Interviewer: The starting design is a 65-residue minibinder against a Mut7-C RNase domain-containing protein from the TACK group.

The target sequence is: MEFIADEMLGKLARWLRILGVSVITDLGMGNFDDLALKAAEERNCVILTRDENLFKRAVKRNIRVEFVPEDPIRALAEISAKYGIQLEINLDKTRCPTCNTPLRRVRPEEAIGKVPDAVVRSGKQILVCNKCNKYYWTGTHYENMLSELEIARSLRGR

The starting binder is: NDEILSYFNRAQRRELMDLIRRAQRVPPSDEEEKERQARIIKIYTDLVVEIAKARRAAGGPPPNQ

Modelled complex:
Amino acid sequence: MEFIADEMLGKLARWLRILGVSVITDLGMGNFDDLALKAAEERNCVILTRDENLFKRAVKRNIRVEFVPEDPIRALAEISAKYGIQLEINLDKTRCPTCNTPLRRVRPEEAIGKVPDAVVRSGKQILVCNKCNKYYWTGTHYENMLSELEIARSLRGR
Amino acid sequence: NDEILSYFNRAQRRELMDLIRRAQRVPPSDEEEKERQARIIKIYTDLVVEIAKARRAAGGPPPNQ
């Protein structure tokens, strides 16, 4: 399943990408709403929005669209339940939260000089986005994300 | 309800029914969620009005009684 989201939904888009779901936010030059409607028809994507006019236009054209909650964690709970997305991070399937590119696991020796030395020595899992050249790892930030996913799961009643 | 649903195709009817079921389960204290569901339902209702207007404009004179 693939989604299209505008910049106002940046936190939701990043969460879905971390969970391994493709979310398109860059549609090029032009009117975003027009481009989103066209892309959703061509790619069979689901539009995520809080714009009532875009939502109405999508419904009228029989394009899949969701009018999401303002709170990103509530939005994540609703979308994951409706579309069968597991609220669990799979490091082998995660995507770059910035650019939507699939992340790649890297060996600790490949990350020397790219991440703090303590991370390299700790046995933490390390990932890279080859497009952005950004490194991520299973540290405190990751633990905080696991805690927030528990909140999202509790909102679903799981 | 049945009249409103007649203006939509099968997929739209399913989405509207799912929306109505979700709205019925919103806790009374969650005013923000109640407002969101009401806004979505209003959009569907407004579409019925638009569709009815378009059919009237395209349909010509009223049918014979």

How does it sit on the target?

Designer: Every structure and outcome here is computed, so each verdict rests on prediction rather than measurement. The binder's third helix makes most of the contact. Its Ile40, Ile43, Tyr44 and Leu47 cover a hydrophobic patch formed by target Phe55, Val59 and Phe67. Around them, binder Arg36, Arg39 and Glu50 form salt bridges, while the second helix and the following loop add polar contacts. This design is our first template, meaning the best binder so far, against which a variant is compared.

Interviewer: How would you categorise asparagine in place of Glu33, with tryptophan in place of Leu47?

Designer: Sharply affinity-reducing, by prediction. In the template, binder Glu33 sits near the like-charged target Glu78, and Leu47 rests against target Lys56, Val59 and Lys60. The variant cannot be placed reliably, so its contacts are unknown. Tryptophan may be too bulky for that site, though either substitution could be responsible.

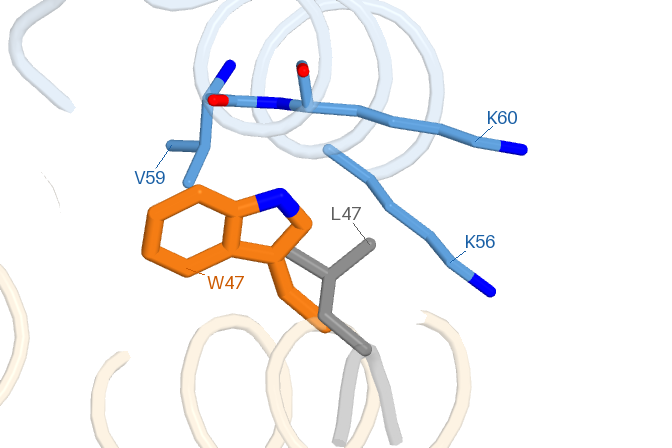
Tryptophan in place of Leu47, overlaid on the template's pose by target Lys56, Val59 and Lys60, with the old side chain gray, the new orange and target residues blue. In every panel, a dashed line is a polar contact in that particular model; a bond that most other predictions lack is treated as absent in the text.

Interviewer: How do you rate lysine in place of Ile43, with isoleucine in place of Tyr44?

Designer: Very harmful to predicted binding, most likely. Binder Ile43 lies against target Glu52, Phe55 and Lys56, and Tyr44 against Phe55 and Val59. No dependable arrangement emerges for the variant. Putting a charge on this patch while shrinking its aromatic neighbour plausibly spoils the packing.

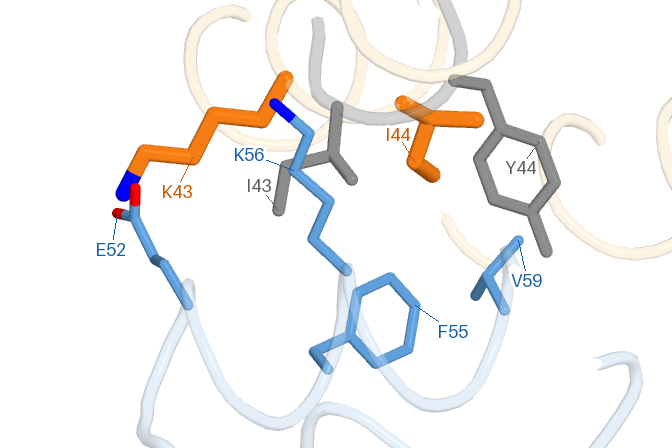
Lysine and isoleucine in place of Ile43 and Tyr44, overlaid near target Glu52, Phe55, Lys56 and Val59.

Interviewer: Does isoleucine in place of Arg22, with serine in place of Arg36, make a stronger binder or a weaker one?

Designer: A much weaker one, as modelled, with no settled position on the target. Binder Arg36 hydrogen-bonds to the backbone of target Phe67, lies along Phe67, Val68 and Pro69, and pairs with Glu78. Serine is probably too short to do that work. Any relief from removing binder Arg22's charge near target Lys82 does not compensate.

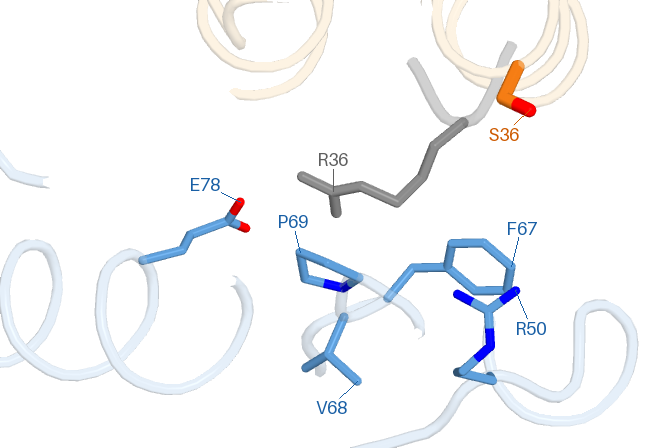
Serine in place of Arg36, overlaid near target Phe67, Val68, Pro69 and Glu78.

Interviewer: Would histidine in place of Glu33, with lysine in place of Glu50, bind any differently?

Designer: Yes, far more weakly in the prediction, which leaves the pose uncertain. Binder Glu50 forms salt bridges with target Lys56 and Lys60, so lysine would presumably turn attraction into repulsion. The histidine's share cannot be separated out.

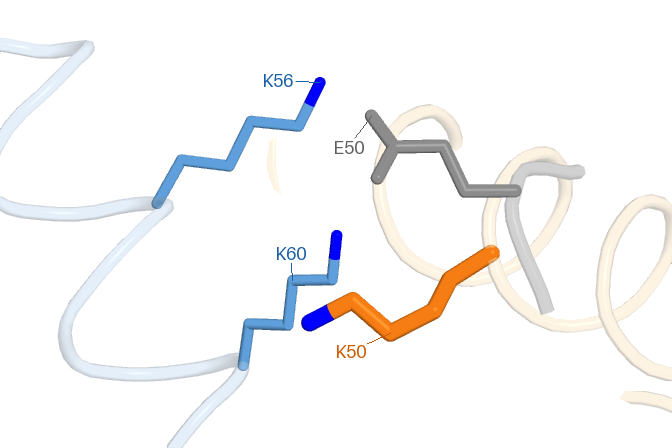
Lysine in place of Glu50, overlaid near target Lys56 and Lys60.

Interviewer: Does the variant with histidine in place of Arg36 and serine in place of Ile43 bind less well?

Designer: Yes, it is predicted to bind far less well, and no clear docking emerges. Histidine lacks arginine's reach and dependable charge for target Glu78, while serine offers little surface to target Phe55. Either loss could explain the result.

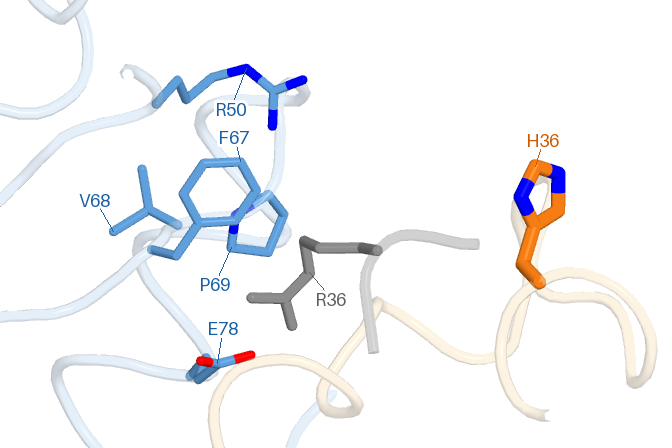
Histidine in place of Arg36, overlaid near target Phe67, Val68, Pro69 and Glu78.

Interviewer: What follows from threonine in place of Asn9, with tryptophan in place of Ile40?

Designer: Computed binding becomes much weaker. Binder Asn9 only grazes target Asn62, whereas Ile40 nestles against Phe55 and Phe67. Crowding by the large tryptophan ring seems the likelier cause, but the variant's placement is too doubtful to confirm it.

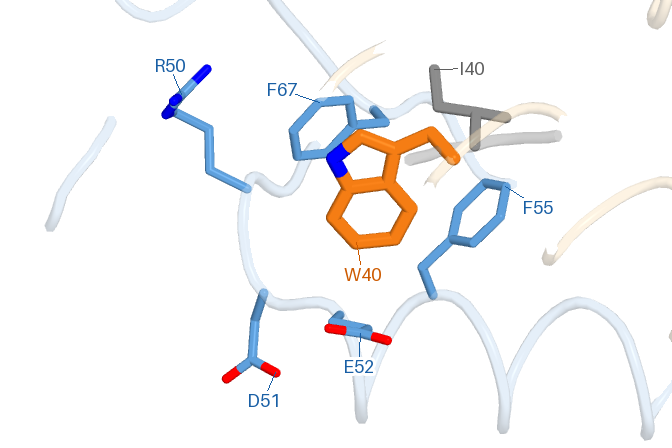
Tryptophan in place of Ile40, near target Arg50, Asp51, Glu52, Phe55 and Phe67.

Interviewer: Which category fits methionine in place of Glu32, with glutamate in place of Tyr44?

Designer: Strongly affinity-reducing, as computed, with no trustworthy pose. Methionine removes a negative charge near target Glu70, which might seem helpful. However, glutamate replaces the ring covering target Phe55 and Val59, and a carboxylate is costly to bury against such nonpolar groups.

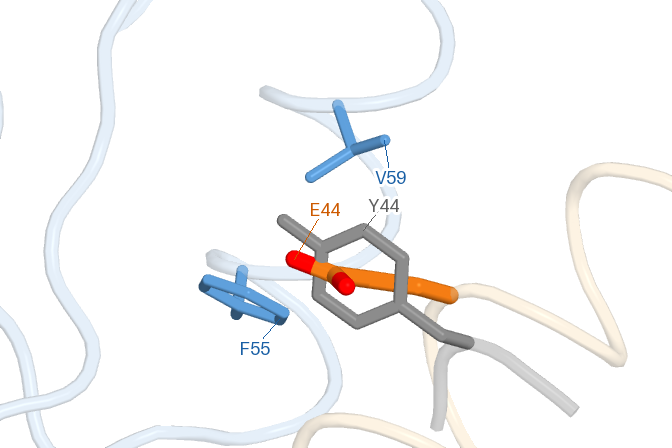
Glutamate in place of Tyr44, near target Phe55 and Val59.

Interviewer: Rate lysine in place of Arg22, with glutamine in place of Arg36.

Designer: Most likely very harmful, going by the prediction, which finds no convincing fit. Lysine preserves the charge at binder position 22, so suspicion falls on glutamine. It can hydrogen-bond, but cannot replace Arg36's salt bridge to target Glu78.

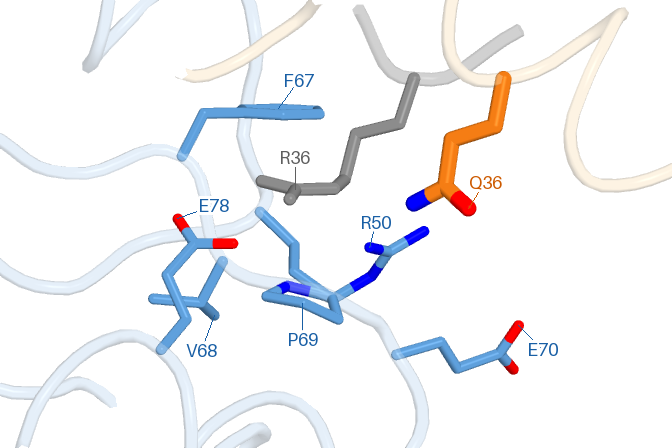
Glutamine in place of Arg36, overlaid near target Phe67, Pro69, Glu70 and Glu78.

Interviewer: With leucine in place of Ile20 and isoleucine in place of Leu47, is the binder stronger or weaker?

Designer: Stronger, by prediction, and both substitutions enter the template. Binder position 20 has no lasting target contact before or after, and Ile47 touches target Lys56, Val59 and Lys60 just as leucine does. Altered branching might improve the fit or the binder's own packing, but the contacts do not explain the gain.

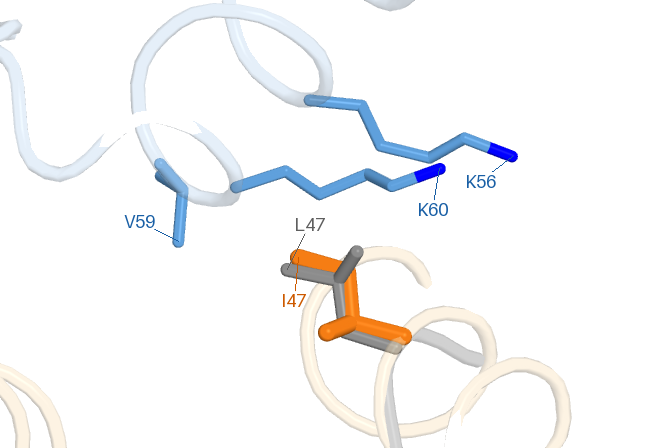
Isoleucine in place of Leu47, near target Lys56, Val59 and Lys60.

Interviewer: Would tyrosine in place of Val26, with glutamine in place of Arg36, change how this template binds?

Designer: Yes, it is expected to bind much more weakly, and its position becomes unclear. Binder Val26 sits in a loop without consistently reaching the target. Glutamine again removes the arginine that engages target Phe67 and Glu78, which seems the likelier problem.

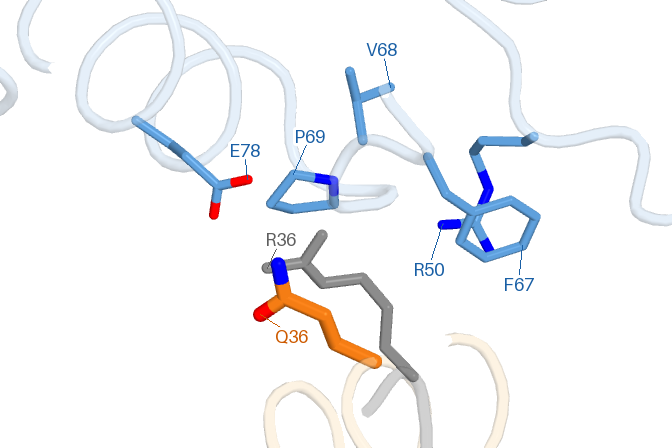
Glutamine in place of Arg36, overlaid near target Phe67, Val68, Pro69 and Glu78.

Interviewer: Does it bind less well with glutamine in place of Glu15 and tyrosine in place of Val26?

Designer: Yes, far less well, as modelled. Glu15, on the binder's second helix, pairs with target Lys82 despite lying near Glu66. Glutamine merely brushes target Val65, and Tyr26, like valine, finds no regular partner. The template's hydrogen bond from binder Asn9 to target Asn62 also disappears. The lost salt bridge may matter more than the relieved repulsion.

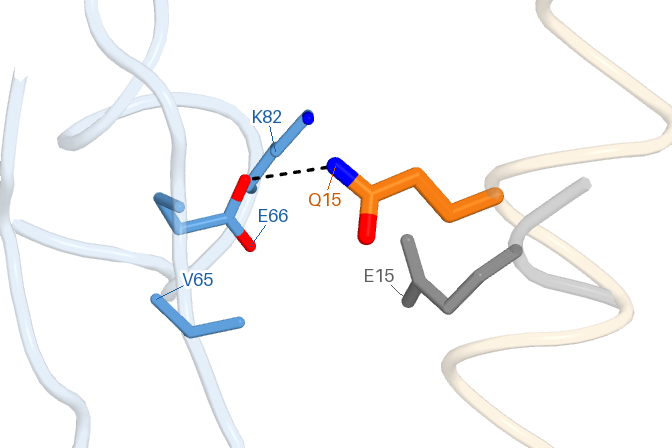
Glutamine in place of Glu15, near target Val65, Glu66 and Lys82.

Interviewer: What is the consequence of glutamine in place of Glu15, with lysine in place of Glu32?

Designer: Predicted binding becomes weaker. Binder Gln15 gives up the bridge to target Lys82 and gains nothing stable. Lys32 removes a like-charge pairing with target Glu70 but hardly reaches that residue, so it probably offers little in return.

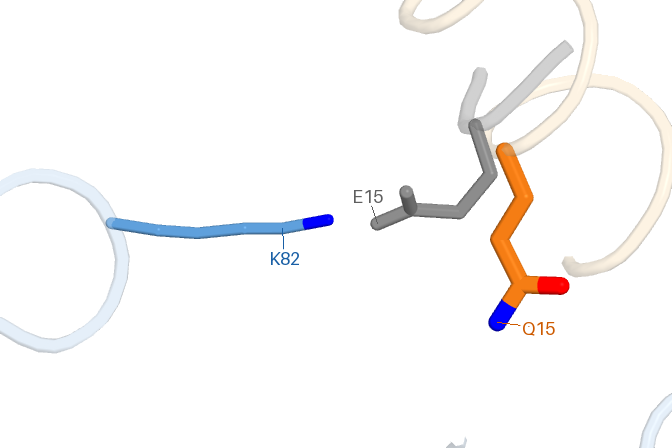
Glutamine in place of Glu15, near target Lys82.

Interviewer: Categorise methionine in place of Arg36, with glutamate in place of Tyr44.

Designer: Heavily affinity-reducing in the prediction, without a reliable bound arrangement. Methionine is long but cannot pair with target Glu78, and glutamate again brings charge to the position facing target Phe55 and Val59. Both may contribute.

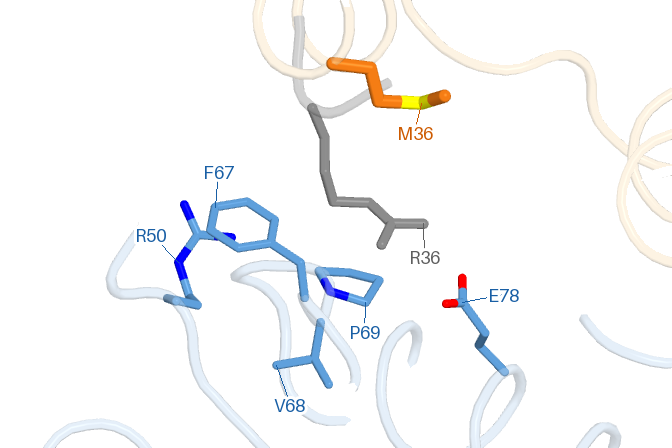
Methionine in place of Arg36, overlaid near target Phe67, Val68, Pro69 and Glu78.

Interviewer: How do you rate tyrosine in place of Val26, with glutamine in place of Ile51?

Designer: Beneficial to predicted binding, most likely, and this becomes the template. Neither old residue holds a target contact. Now binder Tyr26 lies against target Glu78 and Leu155, while Gln51, on the third helix, hydrogen-bonds to the backbone of target Lys60.

The binder also shifts. Its Asp18 gains a salt bridge to target Lys82, and its Arg22 to Glu66 and Glu78. It loses the hydrogen bonds from Asn9 and Gln12 to target Asn62 and Val59, and the bridge from Asp30 to target Arg74. Since Tyr26 also appears in losing variants, its value may depend on this pose, and neither substitution earns the credit alone.

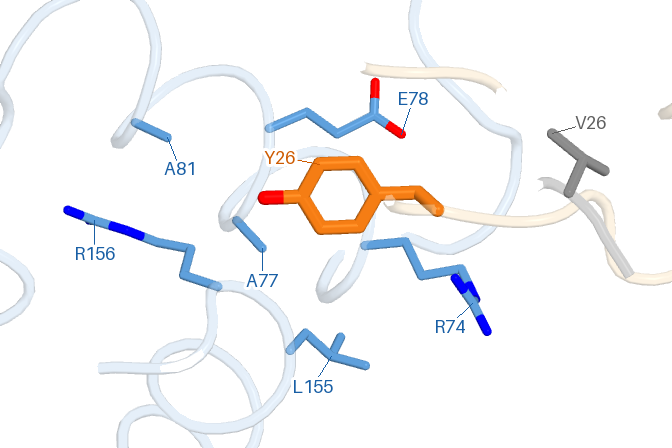
Tyrosine in place of Val26, with the old binder laid onto the new pose, near target Arg74, Glu78, Ala81 and Leu155.

Interviewer: Which better describes tryptophan in place of Tyr26, with tyrosine in place of Gln51: stronger or weaker?

Designer: Much weaker, as computed. Binder Trp26 keeps contact with target Leu155 but not Glu78, and Tyr51 only skims target Lys60, without the hydrogen bond. The pose moves, restoring the earlier contacts of binder Gln12 and Asp30 but bringing Glu32 near target Glu70. Binder Asp18, Arg25 and Glu33 lose their links to target Lys82, Leu155 and Arg50, respectively. The larger rings may not suit the template's pose.

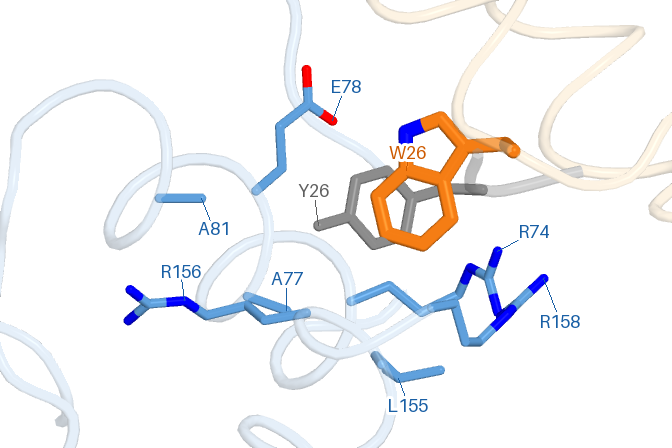
Tryptophan in place of Tyr26, near target Arg74, Glu78, Ala81 and Leu155.

Interviewer: Would valine in place of Tyr26, with histidine in place of Ile47, bind any differently?

Designer: Yes, far more weakly, by prediction. Valine loses tyrosine's hold on target Glu78 and Leu155, and His47 keeps target Val59 and Lys60 but drops Lys56. As the binder shifts, its Asp30 regains target Arg74, but its Glu15 and Asp18 lose target Lys82, and its Glu32 and Glu33 approach target glutamates. Poorer packing at both sites could underlie the loss.

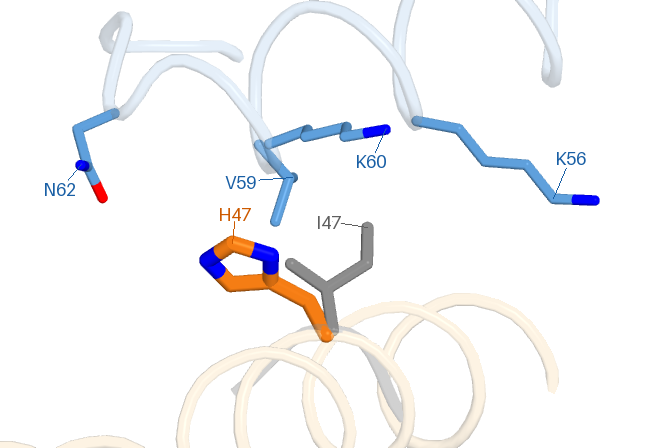
Histidine in place of Ile47, near target Lys56, Val59, Lys60 and Asn62.

Interviewer: Which design is best overall?

Designer: The one carrying Leu20, Tyr26, Ile47 and Gln51. It is predicted to bind far better than the start, with a confidently modelled interface.

Its sequence is: NDEILSYFNRAQRRELMDLLRRAQRYPPSDEEEKERQARIIKIYTDIVVEQAKARRAAGGPPPNQ

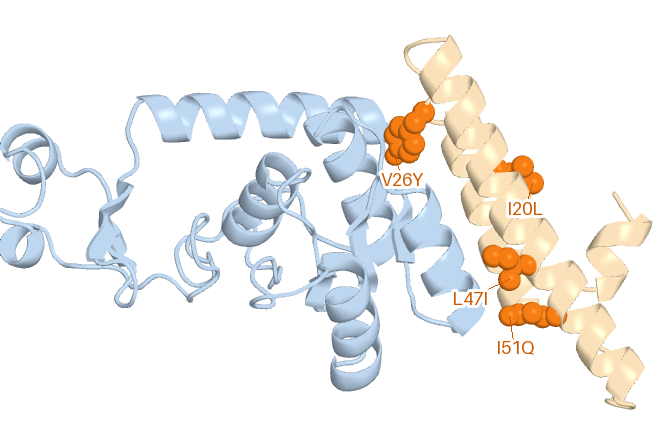
The final complex, with the target pale blue, the binder pale orange and side chains that differ from the start as orange spheres.

Interviewer: What does this target want from a binder?

Designer: The predictions favor a hydrophobic face of binder Ile40, Ile43, Tyr44 and Ile47 over target Phe55, Val59 and Phe67. Flanking it, they favor tyrosine at binder position 26, against target Glu78 and Leu155, together with glutamine at 51, reaching the backbone of target Lys60. Complementary charges complete the interface: binder Glu15 and Asp18 meet target Lys82, Arg22 meets Glu66 and Glu78, and Glu33 meets Arg50. In the final pose, binder Arg36 joins Arg39 in pairing with target Glu52 while still touching Phe67.

The predictions disfavor every tested replacement of binder Arg36, charge at 43 or 44, serine at 43, and rings at 40 or 47. They also disfavor neutralising Glu15, reversing Glu50's charge, and enlarging 26 and 51 together. Because the substitutions all come in pairs, each single-position preference remains an inference.